User: The target is an MmcQ/YjbR family DNA-binding protein from Alphaproteobacteria, or possibly one domain of it.

Target sequence: MIKPEKLRAEALKLPHALERPHFDWASFRVDAQKGKIFATLPPHHEFSNVFLTPDEQRMLCAAEPRIFFPVPNKWGEKGATSIRLAACDLATLRSALVMSWRHAAPVQLHALLPGK

Starting 76-residue minibinder: MSEELKEKIKKALVEAMAKYARGLANFIMALKKAGVSEETLKLVYEYGVKAMNPFIDFAEEVGIDFDEEVKAVFTQ

Co-folded model of the target and the binder:
């Protein structure tokens, strides 16, 4: 189980992460030229969204169908993926956030991720 | 369509979809409190989010810029 405060803290640990409120949503973006949103946290906190490739989405949804599902609209078809926070563990959350962050960040920033 | 008019339409669409998403969340919460099954709640959620598709199509047809603000509103 991941609490909303923990998701927020984990998202903000990523390089250049910046929270931007969006009505009742929180969104997390890479604060850099051409940086993009890499996660959202809707106000009811049942799930968080990340933005993956369709291949990554298919892989995660097949491996952990209790945790990951596509957003059920056209954005989901493009890789927008929901994380069930109640079913998610910290390691899985961190991995998904990094995957999405890499797509949102200019390549020059990727070296800032902790090595492992 | 002028860039100024596109921007006004984008702002109105973003606001409308944010209010829709809040209404959907409140509707699901009310159904949950009333004892509706998890299976049915899942269907309500799936149909409610899918119902955004015509507005995604509309934005594409009128050439509204899909910046990060628009992206956030269409993902629940």

What does the site look like?

Model: It combines aromatic side chains, including the target's Trp25, Phe47, Phe51, Phe69 and Trp75, with positive ones such as Arg20, Lys74 and Lys78. The binder's helix 2 follows the target from Pro72 to Lys78, helix 1 meets target Phe23 to Trp25, and helix 3 and the tail reach target Ile37, Phe51 and Trp75. All structures and binding outcomes here come from computed models of the complex, not from measurements.

User: The first trial pairs R22H with N53Y. What happens?

Model: Binder Arg22, in helix 1, forms a salt bridge with target Asp24, while Asn53, in helix 2, hydrogen-bonds to the backbone of target Lys74. Predicted affinity is far lower with these replacements, so the start remains the working design. The variant cannot be placed reliably on the target, and neither replacement can be blamed alone.

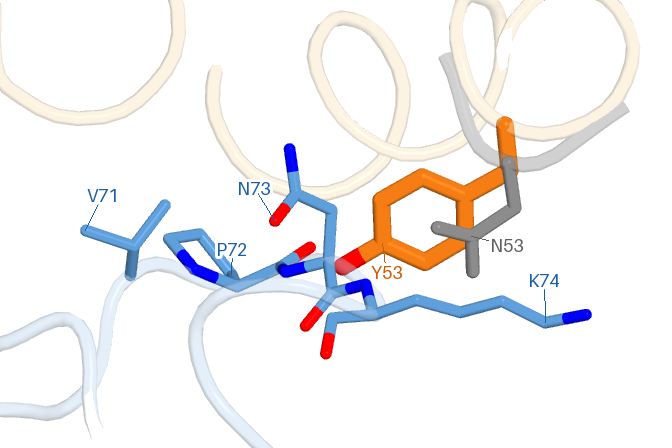
N53Y overlaid on the earlier pose near target Val71 to Lys74, with the old side chain gray, the new one orange and target residues blue. Here and below, any dashes link polar atoms that lie close in one sampled model; the text goes by what most predictions agree on, which may be fewer bonds.

User: What about M52Q with N53D?

Model: In helix 2, Met52 only grazes target Asn73, and Asn53 rests against target Asn73 and Lys74. The pair is predicted to improve binding and enters the working design. Gln52 hydrogen-bonds to target Asn73, Asp53 preserves the bond to the target backbone, and binder Lys50 gains a salt bridge with target Glu77. A polar partner for Asn73 and an acid near Lys74 plausibly suit this stretch of the target, though their contributions cannot be separated.

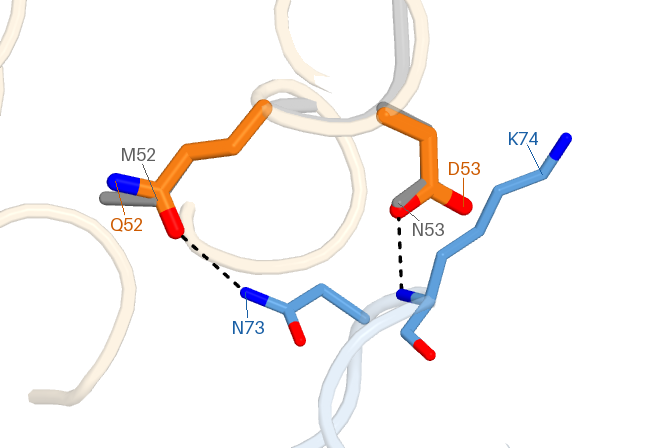
M52Q and N53D beside target Asn73 and Lys74.

User: How does I56S fare?

Model: Ile56, in helix 2, sits against target Asn73, Lys74 and Trp75. Serine scores below it and is dropped. The shorter side chain only brushes Lys74 and Trp75, and binder Gln52 loses its hydrogen bond. Serine probably offers too little nonpolar surface to fill this space.

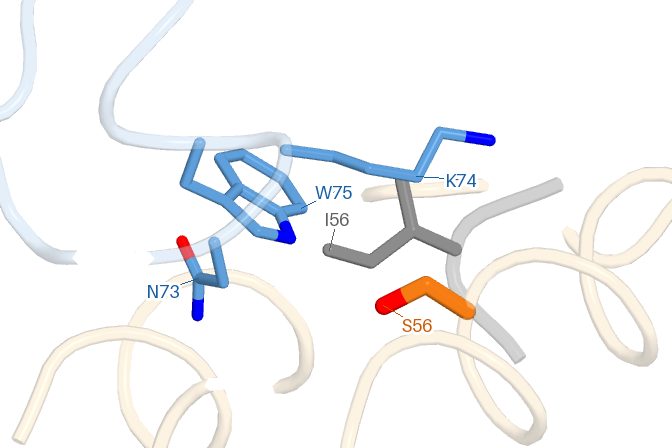
I56S with target Asn73, Lys74 and Trp75.

User: And D53W?

Model: Binder Asp53 holds the hydrogen bond to the backbone of target Lys74. Tryptophan is disfavored by the calculation, so aspartate stays. The ring touches target Pro72, Asn73, Lys74 and Glu77, but that bond disappears, as does the backbone bond between binder Lys50 and target Pro72. Broader contact apparently cannot make up for well-placed polar bonds.

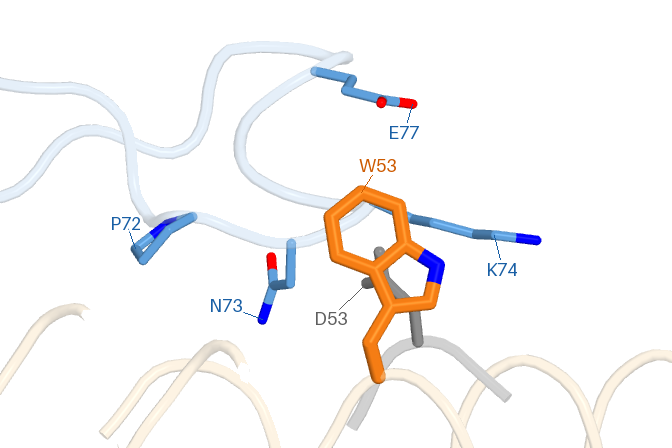
D53W with target Pro72, Asn73, Lys74 and Glu77.

User: What does I56W do?

Model: It replaces the binder isoleucine nestled against target Asn73, Lys74 and Trp75. This is computed to be unfavorable and is not kept. Tryptophan lies against target Lys74 and Lys78, giving up Asn73 and Trp75, which suggests that shape matters here as well as hydrophobicity.

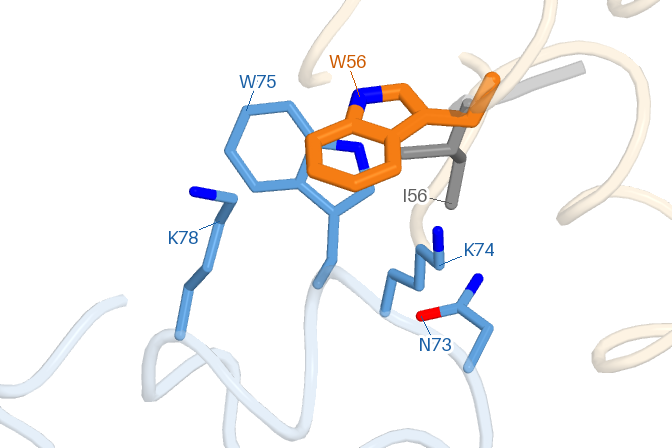
I56W near target Asn73, Lys74, Trp75 and Lys78.

User: What about T75F, in the binder's tail?

Model: Thr75 hydrogen-bonds to target Thr40 and, through the backbone, to Trp25, while touching target Asn49 and Phe51. Predicted affinity is about the same, and threonine stays. Phenylalanine meets target Phe51, Trp75 and Ala80, with a backbone bond to Asn49. Aromatic packing may offset the polar contacts given up.

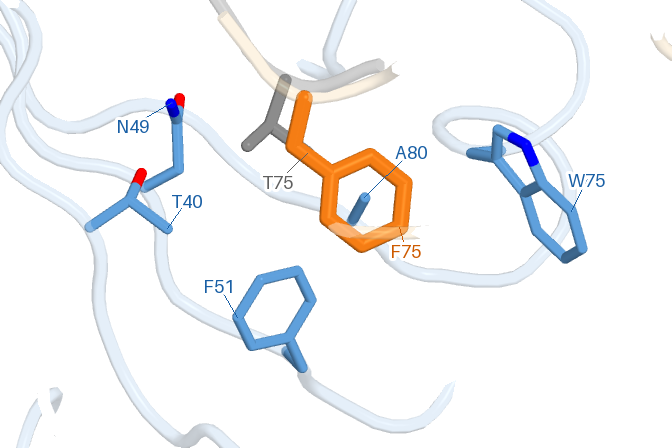
T75F among target Thr40, Asn49, Phe51, Trp75 and Ala80.

User: And Q76I, next door?

Model: Binder Gln76 has only glancing contact with target Trp25, Pro42, Phe47 and Asn49. The variant scores level with the working design and is set aside. Isoleucine rests on target Trp25 and makes a backbone bond to His44, but binder Lys32 loses its salt bridge with target Glu46, so gains and losses may cancel.

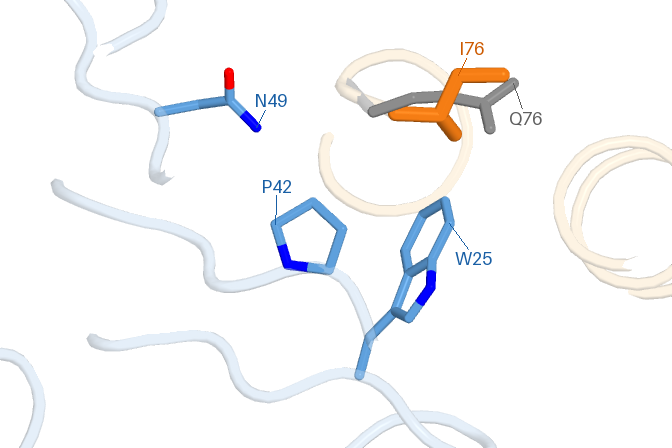
Q76I near target Trp25, Pro42 and Asn49.

User: What happens with E68M?

Model: Glu68, in helix 3, forms salt bridges with target Arg20 and Arg29 and touches Ile37. The replacement is computed to be roughly neutral and is not adopted. Methionine lies along those same target residues and Ser27. Nonpolar contact seems able to stand in for charge pairing here.

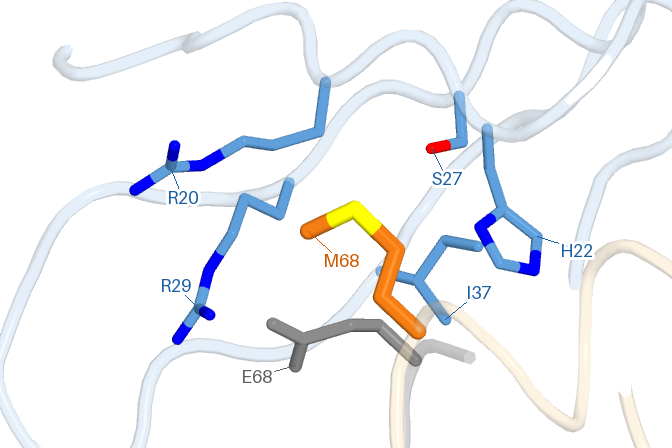
E68M with target Arg20, His22, Ser27, Arg29 and Ile37.

User: How do T75K and Q76E fare together?

Model: Binder Thr75 is bonded to target Trp25 and Thr40, while binder Gln76 sits loosely on the surface. The pair scores far below the working design and is discarded. Neither new residue keeps a stable target contact, and binder Glu68 loses its salt bridges. Charges may be hard to accommodate on this partly aromatic patch, but the trial isolates neither replacement.

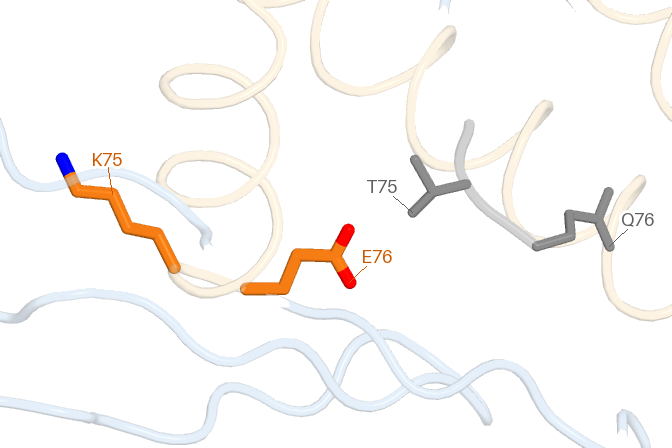
T75K and Q76E, with the old binder overlaid on the new pose and no target residue near enough to draw.

User: What about T75E alone?

Model: This removes the binder threonine lying against target Asn49 and Phe51. It is predicted to impair binding and is left out. Glutamate finds no lasting partner on the target, probably because burying a charge beside Phe51 is costly.

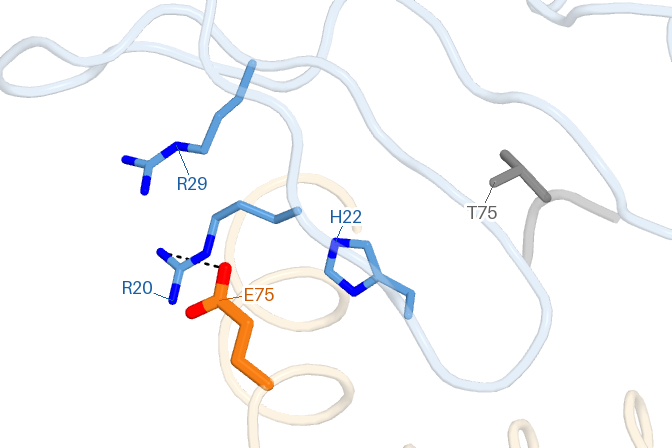
T75E near target Arg20, His22 and Arg29, with the old binder overlaid on the new pose.

User: What does R22L do?

Model: In the working design, binder Arg22 only skims target Phe23, Asp24 and Trp25. Leucine is strongly disfavored by the calculation, so arginine stays. No dependable binding pose emerges. Such light contacts do not explain so large an effect, though attraction to target Asp24 may contribute.

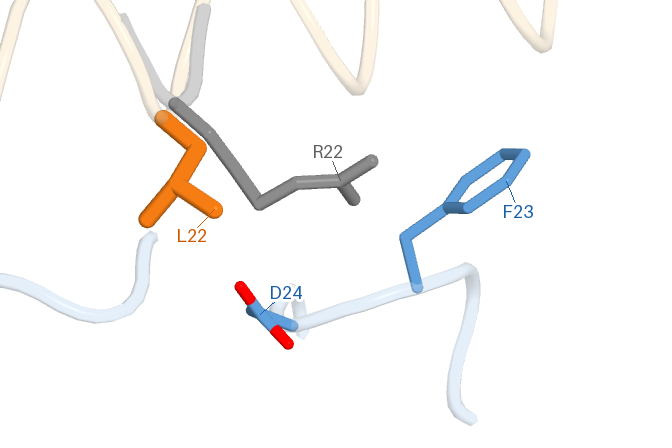
R22L overlaid on the earlier pose beside target Phe23 and Asp24.

User: And I56K?

Model: Binder Ile56 supplies nonpolar contact with target Asn73, Lys74 and Trp75. With lysine, predicted affinity is much lower, and the replacement is rejected. The binder's placement becomes uncertain, so repulsion from target Lys74 and Lys78, added to the loss of isoleucine's fit, is only a plausible explanation.

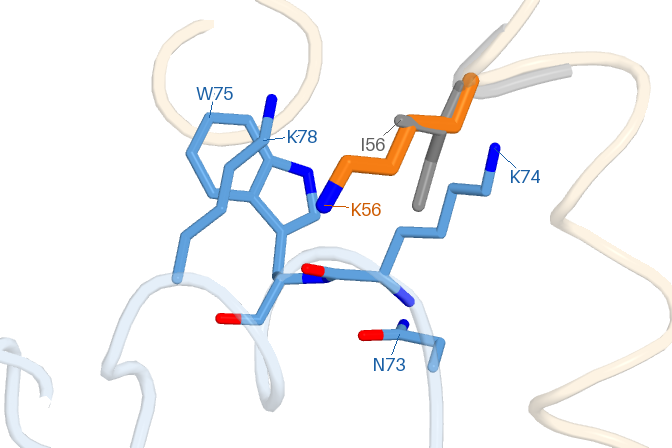
I56K overlaid on the earlier pose near target Asn73, Lys74, Trp75 and Lys78.

User: How does T75Q compare with the working design?

Model: Binder Thr75 engages target Trp25, Thr40, Asn49 and Phe51. Glutamine is computed to be unfavorable, and threonine remains. Of those partners, only Trp25 stays in contact. Since glutamine is neutral, charge is unlikely to be the whole story: this spot seems to accept a small hydroxyl-bearing residue or an aromatic ring more readily than a long polar chain.

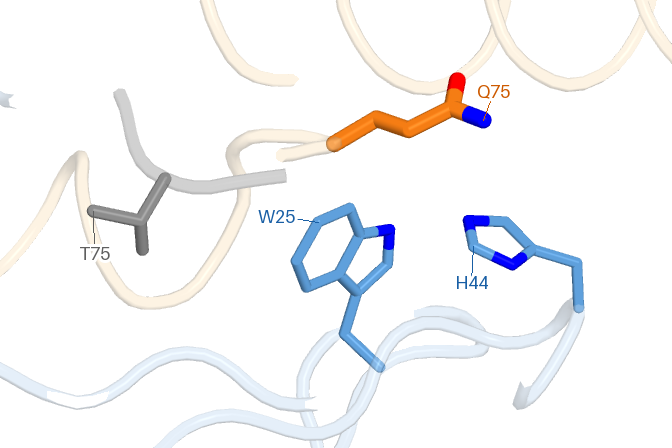
T75Q near target Trp25 and His44, with the old binder overlaid on the new pose.

User: What about D53E with A72S?

Model: Binder Asp53 bonds to the backbone of target Lys74, and Ala72, in helix 3, touches target His22. The variant scores below the working design and is not carried forward. Ser72 gains a backbone bond to target Trp25, but Glu53 lacks aspartate's hydrogen bond, and binder Lys50 and Gln52 lose theirs too. The longer acid may disturb this network, though serine could share responsibility.

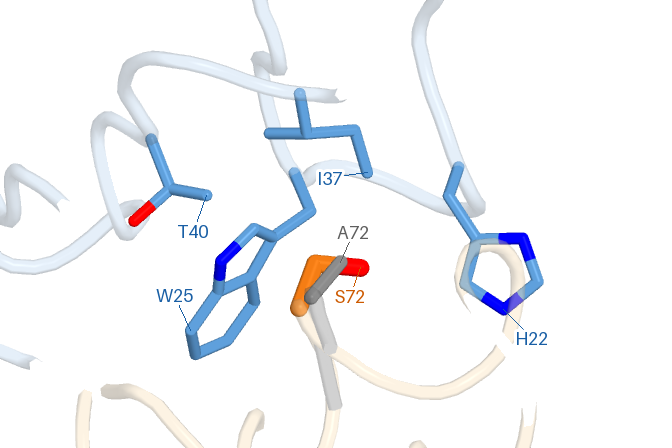
A72S with target His22, Trp25, Ile37 and Thr40.

User: What happens with V49M?

Model: Val49, in helix 2, leans on target Pro72 and Asn73. Predicted affinity is essentially unchanged, so valine stays. Methionine keeps only the Pro72 contact, and its extra length appears to offer no net benefit.

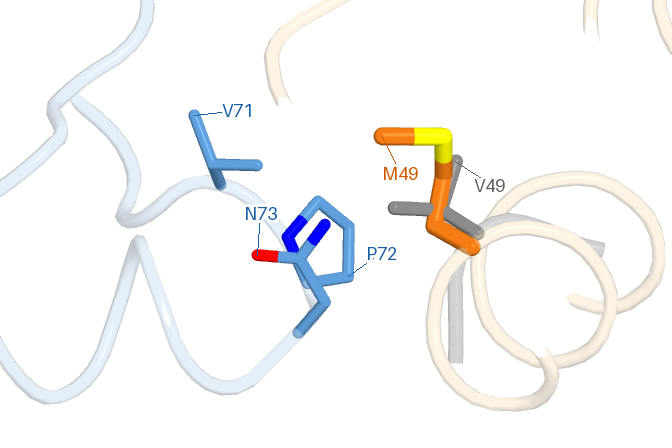
V49M beside target Val71, Pro72 and Asn73.

User: And F66E?

Model: Phe66, in the binder loop before helix 3, lies against target Trp75. Glutamate is favored by the calculation and joins the working design. It hardly reaches Trp75, while binder Val73 gains contact with target Trp25 and binder Thr75 makes a backbone bond to target Thr40. The contacts do not clearly explain the gain, although negative charge may suit the lysines flanking target Trp75.

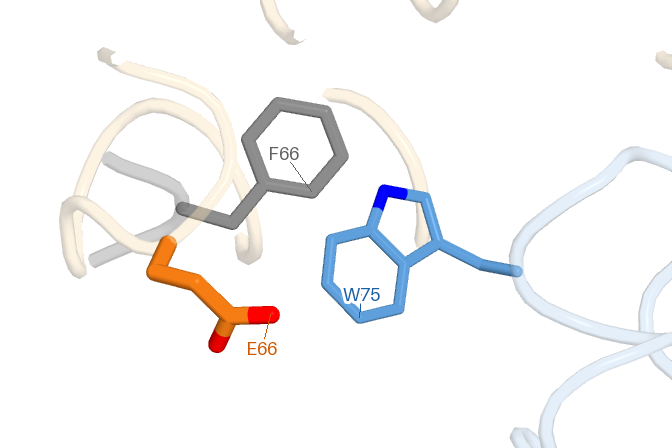
F66E beside target Trp75.

User: What does Q76M do?

Model: Binder Gln76 now makes a backbone hydrogen bond with target Asn49. Methionine scores about the same and is not retained. The backbone bond shifts to target His44. As with isoleucine, the identity of this terminal side chain seems to matter little.

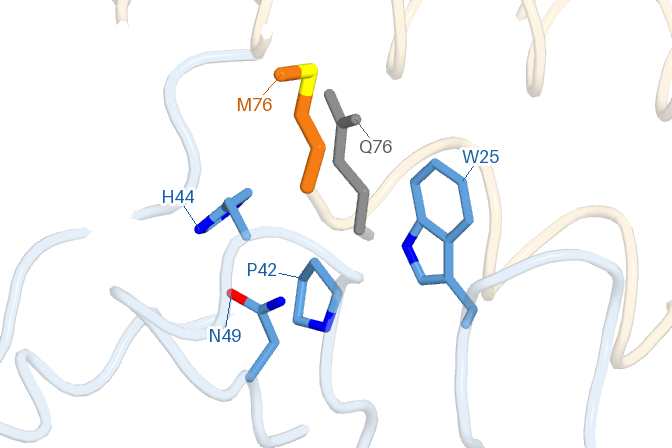
Q76M near target Trp25, Pro42, His44 and Asn49.

User: How does K42M fare?

Model: Lys42, in helix 2, has no consistent contact with the target. The replacement is predicted to improve binding and is kept. Methionine settles against target Phe47 and Phe69. Its flexible, nonpolar chain probably covers these rings better than a charged lysine can, extending the interface.

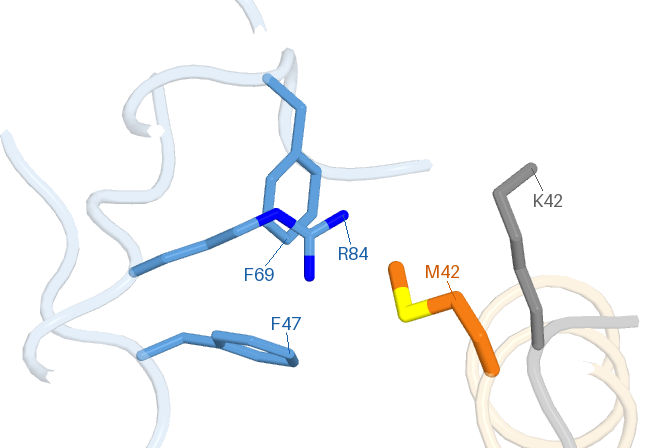
K42M with target Phe47, Phe69 and Arg84.

User: Which design comes out best overall?

Model: The one carrying K42M, M52Q, N53D and F66E, whose predicted affinity is far higher than the starting design's. Its interface is modeled with confidence.

Final sequence: MSEELKEKIKKALVEAMAKYARGLANFIMALKKAGVSEETLMLVYEYGVKAQDPFIDFAEEVGIDEDEEVKAVFTQ

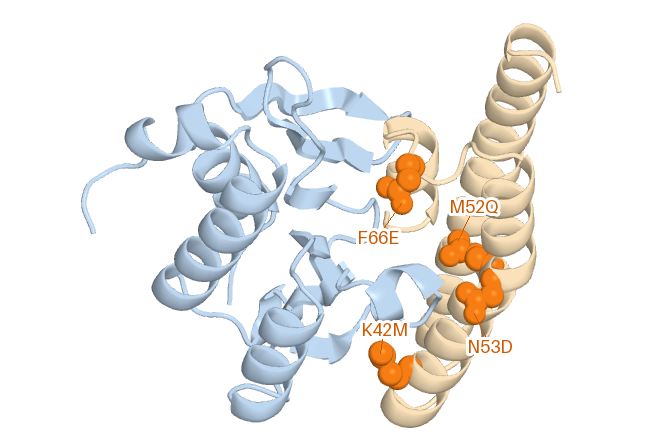
The whole final complex, with the target pale blue, the binder pale orange and side chains that differ from the start as orange spheres.

User: What does this target want from a binder?

Model: The predictions favor a closely fitted helix 2. It offers a nonpolar Met42 to target Phe47 and Phe69, and a branched, medium-sized Ile56 to target Asn73, Lys74 and Trp75. Between them, binder Gln52 and Asp53, favored as a pair, hydrogen-bond to target Asn73 and Lys74, while binder Lys50 bonds to the backbone of target Pro72.

Around that core, the modeled complex matches charges: binder Asp57, Glu60 and Asp65 face target Lys74 and Lys78, and binder Arg22 meets target Asp24. Glutamate is favored over phenylalanine at binder position 66, and position 75 does best with threonine or phenylalanine against target Phe51. Binder positions 49, 68 and 76 tolerate the nonpolar replacements tried, without gain.

On the binder, the predictions argue against leucine at 22, a bulky residue at 53 that sacrifices the hydrogen bond, a tiny, oversized or positive side chain at 56, and long polar or charged side chains at 75.